Designing a minibinder against Corynebacterium jeikeium ribonuclease HII

A lone tyrosine lies among leucines and prolines at this site on ribonuclease HII from Corynebacterium jeikeium, an enzyme that cleaves RNA in RNA-DNA hybrids. The site also takes in the N-terminal helix, nearby loops and a strand with exposed backbone. A 71-residue minibinder covers it mainly with a beta sheet.

Target sequence: MERELESAGLGPVAGVDEAGRGACCGPISIAACILPSDLDGVGLDRLTDSKKLTEKTRERLYDVIRDVAVSYSIIHISAEDIDRFGIQHANVSGMRRAVAALDVQPGYVLTDAVKVPGLPMPHLPVVKGDQMAKCISAASVLAKVSRDRVLRTLDEEFPGYGLASHKGYGTKAHMTAVSLHGGTPYHRYSYKNVAAAHEQWLKGKDRG

Starting binder: MVRYYESEYYIRKYEFDDEDGNYRQIQVGRNKKGQLVIIVFLSDNRYLIEVVPPEQLDEVLDEVMDKYIRR

A model of the two together, with the target as the first chain:
């Protein structure tokens, strides 16, 4: 897709994607990426299956993408800001910010199924965009790996929630930990599962 | 947002869901060289991106509209 847009005189093409929209703890992370036109032999052959990759493979691709990208950006939007402004606002505004943070201005933007009004250049929301455009797949890896690193750091600060394992998603074990210990400042209290588990903690706290 | 960025690229934009709920978009824009570009996006990895001579724009648009919108 991006090569055809470039051939039509619309390049450079940036891909944009998020990680952690569905998580109940930690930031939503948004990345934008412009890849070079020639990717032969740079080690990105497996990029188109980024969501099916092992963590180890994603970490390797993350390093390669940062090394070869024409430009990239990574934006983290906090759980507190998600609670204040809403997840949809955070996602869409985060995508605009990620594009604006590129040091090379794109001529065209591709997003993974998300409409982003207010971009200063043309864009297309691409259904299954991580399978259709390598620049979207690259942005997906950048967002996912950078977010996972944030969650590993939070796990060190707040042990006992399993944040390094489930990466802030609402597993049964995660919600059980919230009901036993309360939510952290990095939990998204506007999410129903966190609110319910934290409420259970408040009731148990009164009992001692 | 600065209006001239959107109006300078987008000559036409059609955005809709088909009867099955599949997202579709058709763009007609002008690249930095002043050439007309038609983008047809259909869900399920089907798309068309073409530079179109100005004299062919109406014919190509009619074909695209008949194939993807007026059906």

All structures and outcomes here are computed predictions of the interface, not measurements. Each step makes substitutions in the parent, the best binder so far, and is compared with it.

Taken on its own, Y10P is predicted to disfavor binding. The binder's loop residue Y10 rests against target P122 and hydrogen bonds to the backbone of H123. Proline has neither the reach nor the donor group and keeps no lasting contact, which likely explains the decline. Y10 stays.

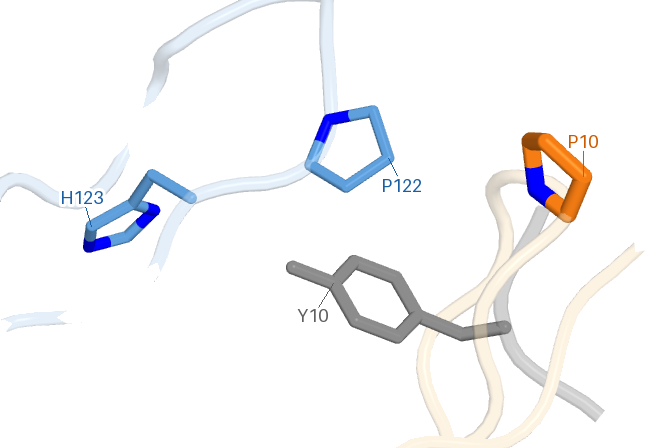
Y10P beside target P122 and H123, with the old side chain gray, the new one orange and target residues blue. In every panel, a dashed line is a polar contact in that particular model; only those that persist from model to model count as bonds in the text.

Computationally, the binder carrying F41Y binds favorably compared with the parent. On strand 4, F41 lies against target M1, L124, V126 and V127. Tyrosine still covers M1, L124 and V126, but trades packing on V127 for a hydrogen bond to its backbone. The hydroxyl seems to suit a spot where nonpolar surface meets exposed main chain. This variant becomes the parent.

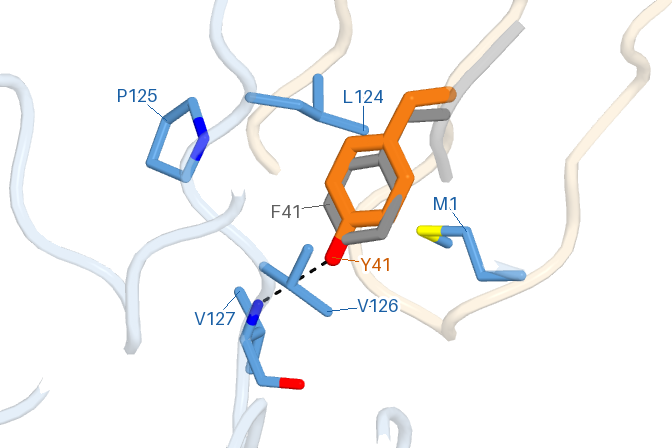
F41Y with target M1 and L124 through V127.

In silico, the I49P variant's affinity declines relative to the parent. I49, on strand 5, sits against E4 and L5 of the target helix. Proline touches only E4, and binder Y47 picks up L5 and L124 while losing its hydrogen bond to E4. Lacking a backbone NH, proline probably distorts the strand, and it is not kept.

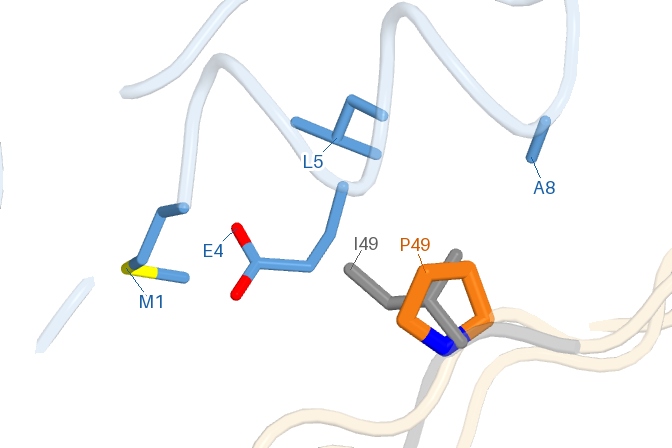
I49P with target M1, E4, L5 and A8.

Predicted binding strength for the E6M variant seems level with the parent. The binder's loop residue E6 only grazes target P117, and methionine finds no steady partner. With so little at stake either way, the parent stands.

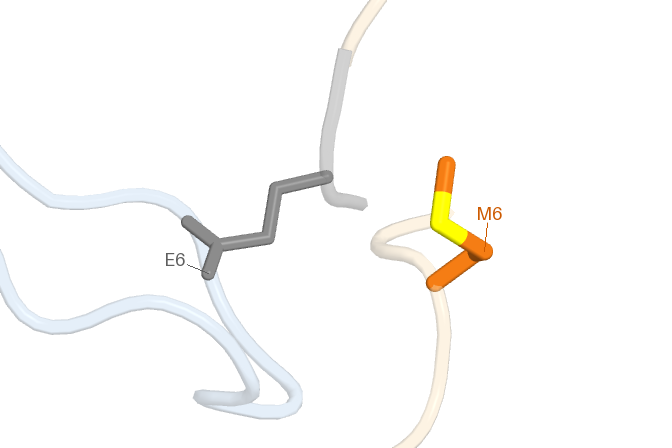
E6M, with the old binder laid onto the new pose and no target residue near enough to draw.

For this binder, K32V+I49L is predicted to hinder binding severely. The loop residue K32 hydrogen bonds to the backbone of target G11, whereas valine lies against G9 and bonds to it main chain to main chain. Leucine at 49 keeps target E4 and L5 and adds A8. These contacts do not explain so large a drop, and neither substitution can be singled out. Both are discarded.

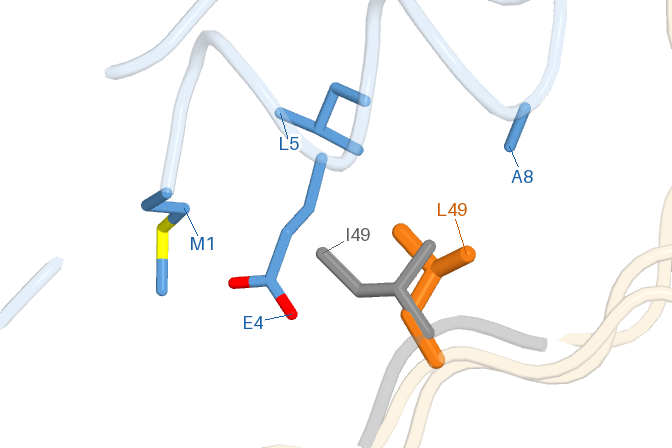
I49L with target M1, E4, L5 and A8.

Probably, I39L+I49H leaves the binder holding the target far less tightly in the model. In the parent, I39 on strand 4 meets target Y108 and I49 meets E4 and L5. The variant cannot be placed on the target with confidence, so its contacts are unknown. Removing beta-branched residues from adjacent strands may unsettle the sheet, and the parent is retained.

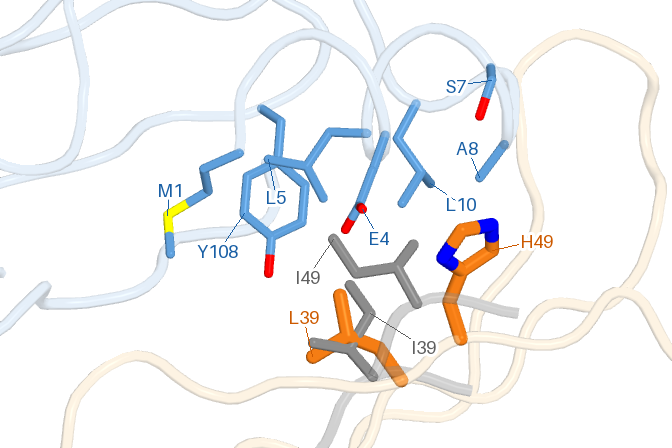
I39L+I49H near target M1, E4, L5, S7, A8, L10 and Y108.

Taken together, Y10F+K32E appears to disfavor binding in the prediction. Phenylalanine keeps target P122 but has no hydroxyl, and the bond to the H123 backbone disappears. Glutamate at 32 loses the bond to target G11 and merely brushes G9 and G11, while binder Y9 shifts from target L10 to M121. Either lost bond could matter, and the pair is dropped.

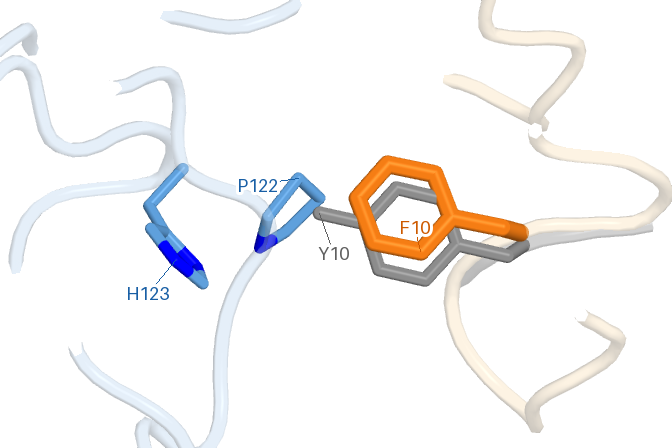
Y10F with target P122 and H123.

Computationally, the binder carrying G29V+R46K compares favorably with the parent. G29 on strand 3 offers the target nothing, whereas valine reaches L10 and P122. Binder Y9 moves off target L10 onto P120 and M121, and Y10 gains a hydrogen bond to H123. Position 46 makes no steady contact as either residue, so valine filling a nonpolar gap is the likelier cause, though it is not tested alone. Both carry forward.

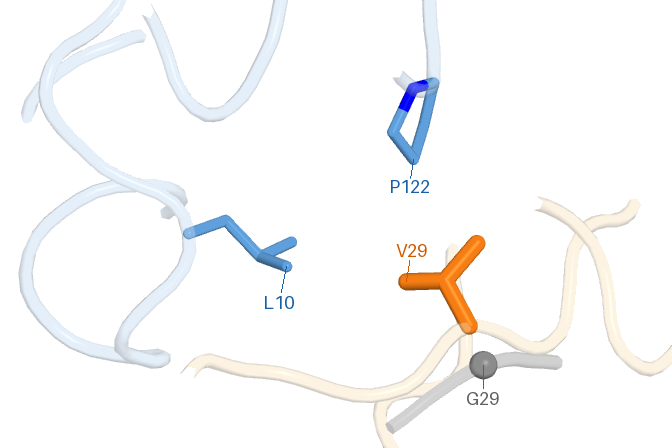
G29V with target L10 and P122.

In silico, the Q27V+V37W variant's affinity falls far below the parent's. The binder's Q27, on strand 3, hydrogen bonds to target Y108 and the H123 backbone, while valine hardly reaches Y108. On strand 4, tryptophan keeps V37's contact with target A8 and bonds to its backbone, but gives up L10. Binder Q25 takes up the H123 backbone, yet Y10 loses its new bond to H123, V29 leaves P122, and the salt bridge from E15 to target K115 breaks. Lost polar pairing and added bulk may both contribute, and neither substitution is kept.

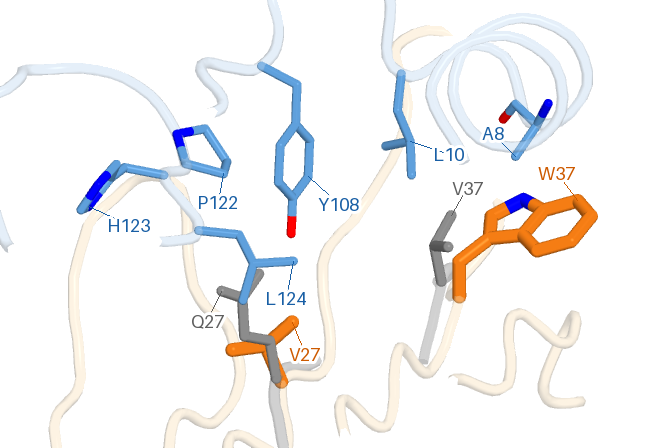
Q27V+V37W with target A8, L10, Y108, P122, H123 and L124.

Predicted binding strength for the V29W variant is much lower than for the parent. Tryptophan keeps target L10 and P122 and extends to Y108, but binder Y9 loses M121 and P122, and Y10 loses P122 too. The large ring appears to crowd that binder loop away, so V29 remains.

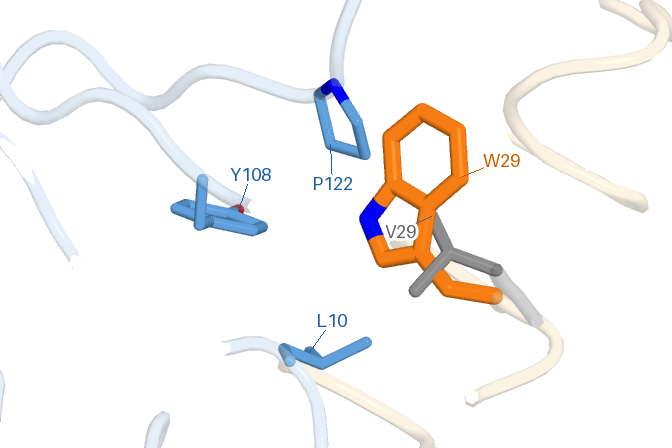
V29W with target L10, Y108 and P122.

For this binder, I39F+Y47H is predicted to be binding-neutral. Phenylalanine adds target M1 and L124 to the L5 and Y108 that I39 now touches. On strand 5, histidine preserves Y47's packing on M1 and E4 and its bond to E4, but not its bond to the M1 backbone. Gains and losses may cancel, and the parent is unchanged.

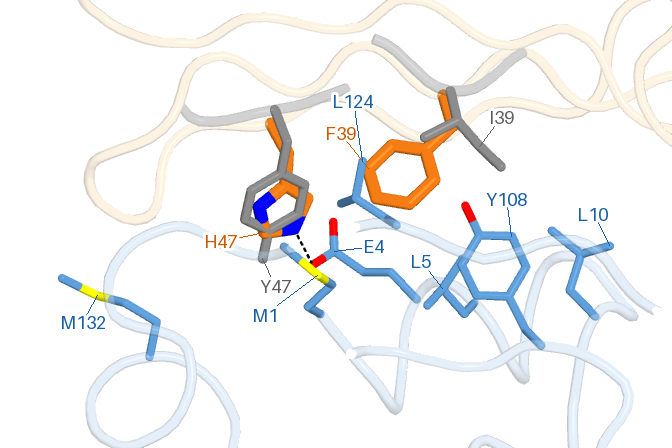
I39F+Y47H with target M1, E4, L5, L10, Y108, L124 and M132.

Probably, I49V leaves the modelled binder holding the target just as tightly. Valine covers target E4 and L5 as isoleucine does. Unlike proline, leucine and histidine, it is also beta-branched, which may be what this strand position needs. With no gain, I49 stays.

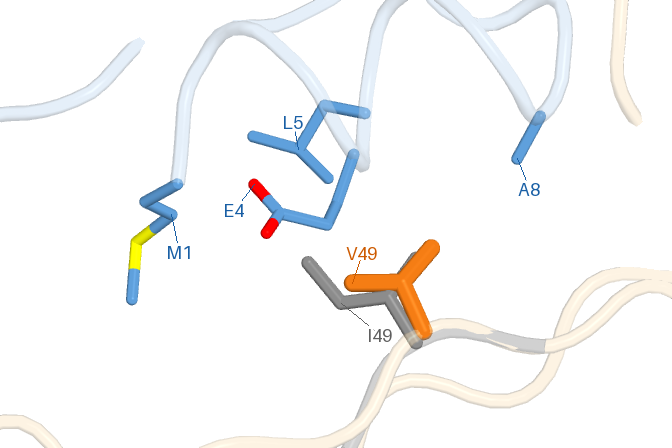
I49V with target M1, E4, L5 and A8.

Taken on its own, Y9I is predicted to favor binding. In this binder loop, isoleucine meets the same target residues as tyrosine: P120, M121 and P122. Binder R3 also comes near the like-charged target K115, hardly an advantage. The contacts leave the gain unexplained, though a compact aliphatic group may fit this proline-rich stretch better. The variant becomes the parent.

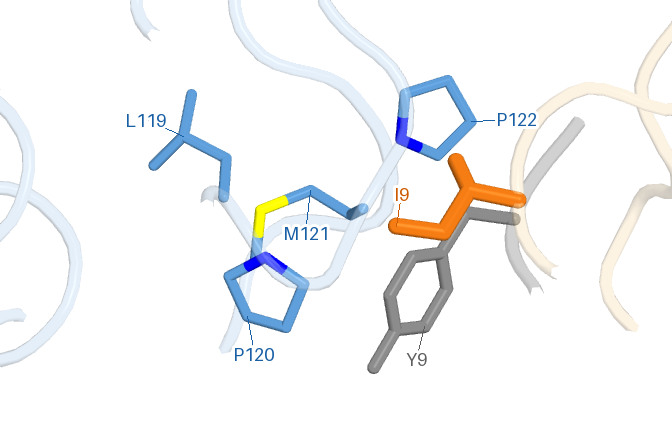
Y9I with target L119, P120, M121 and P122.

Computationally, the binder carrying V29M binds unfavorably compared with the parent. Like tryptophan, methionine adds target Y108 to L10 and P122 while contacts elsewhere give way: binder Y23 loses P125, N31 loses L10 and I39 loses L5. The gap seems too shallow for a long side chain, and valine is retained.

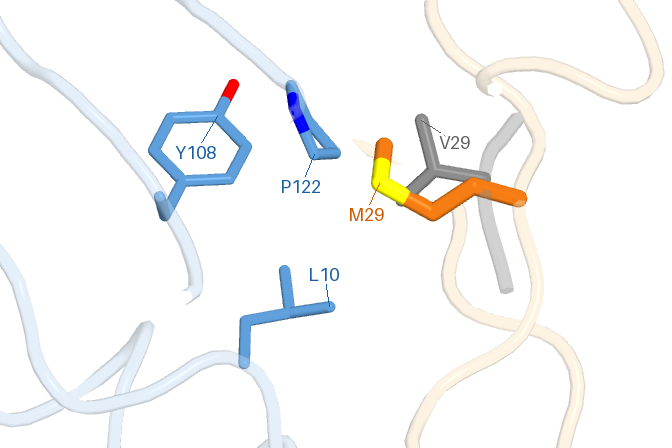
V29M with target L10, Y108 and P122.

In silico, the K32N variant's affinity is on par with the parent. The loop swaps its bond to the target G11 backbone for packing and backbone hydrogen bonds at G9, while binder I39 loses target L5. Either anchor seems to serve, which hints, without proving, that I49L was the costlier half of K32V+I49L. K32 stays.

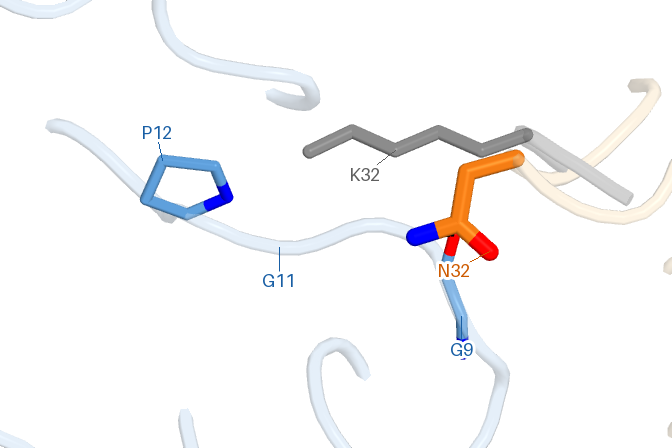
K32N with target G9, G11 and P12.

Predicted binding strength for the V60I variant seems level with the parent. The position is in the binder's helix, and neither residue has a steady target contact. The substitution is not carried forward.

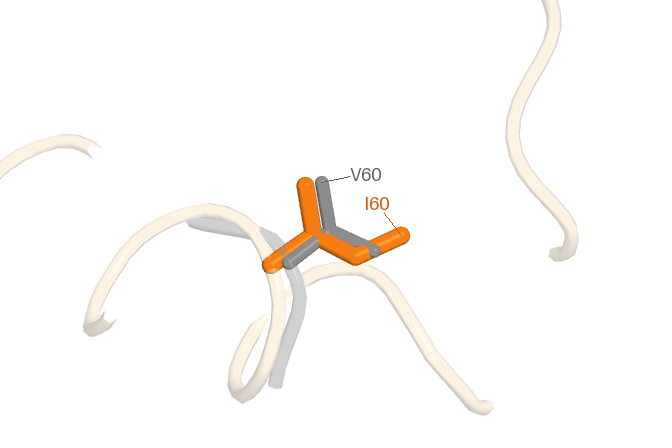
V60I, with no target residue near enough to draw.

For this binder, I39V is computed to be binding-neutral. I39 rests on target L5 and Y108, while the shorter valine only skims them and L10. This packing apparently contributes little, and the parent stands.

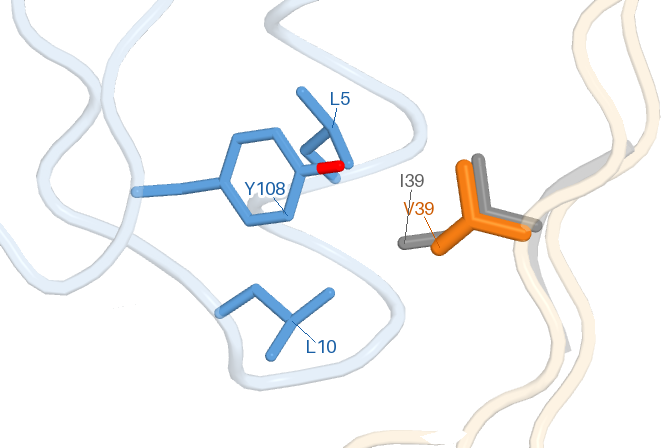
I39V with target L5, L10 and Y108.

The best design overall is Y9I+G29V+F41Y+R46K. It is predicted to bind far better than the starting binder, with a confidently modelled interface.

Final binder: MVRYYESEIYIRKYEFDDEDGNYRQIQVVRNKKGQLVIIVYLSDNKYLIEVVPPEQLDEVLDEVMDKYIRR

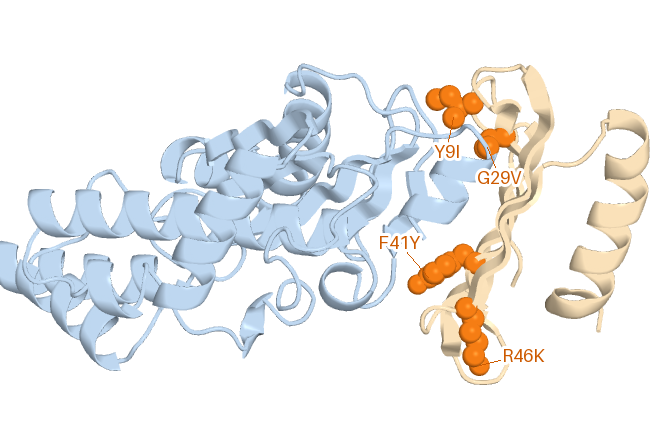
The final complex, with the target pale blue, the binder pale orange and the side chains changed from the start as orange spheres.

The predictions favor closely fitted nonpolar side chains, with hydrogen bonds to the target's exposed backbone. They prefer isoleucine at binder position 9 against target P120 to P122, valine at 29 between L10 and P122, and isoleucine or valine at 49 against E4 and L5. Tyrosine suits positions 10 and 41, bonding to the backbones of H123 and V127. Q27, which links target Y108 and H123, and the small V37 look worth keeping, although they are only changed together. The binder's E15 salt bridge to target K115 and Y47 contacts with M1 and E4 also persist in the best design.

There is predicted latitude for asparagine at 32 and valine at 39, and the substitutions at 6 and 60 make little difference. The predictions disfavor proline at 10 or 49, long or bulky residues at 29 and, less certainly, leucine or histidine at 49. Touching more of the target is not enough when neighboring contacts are lost in exchange.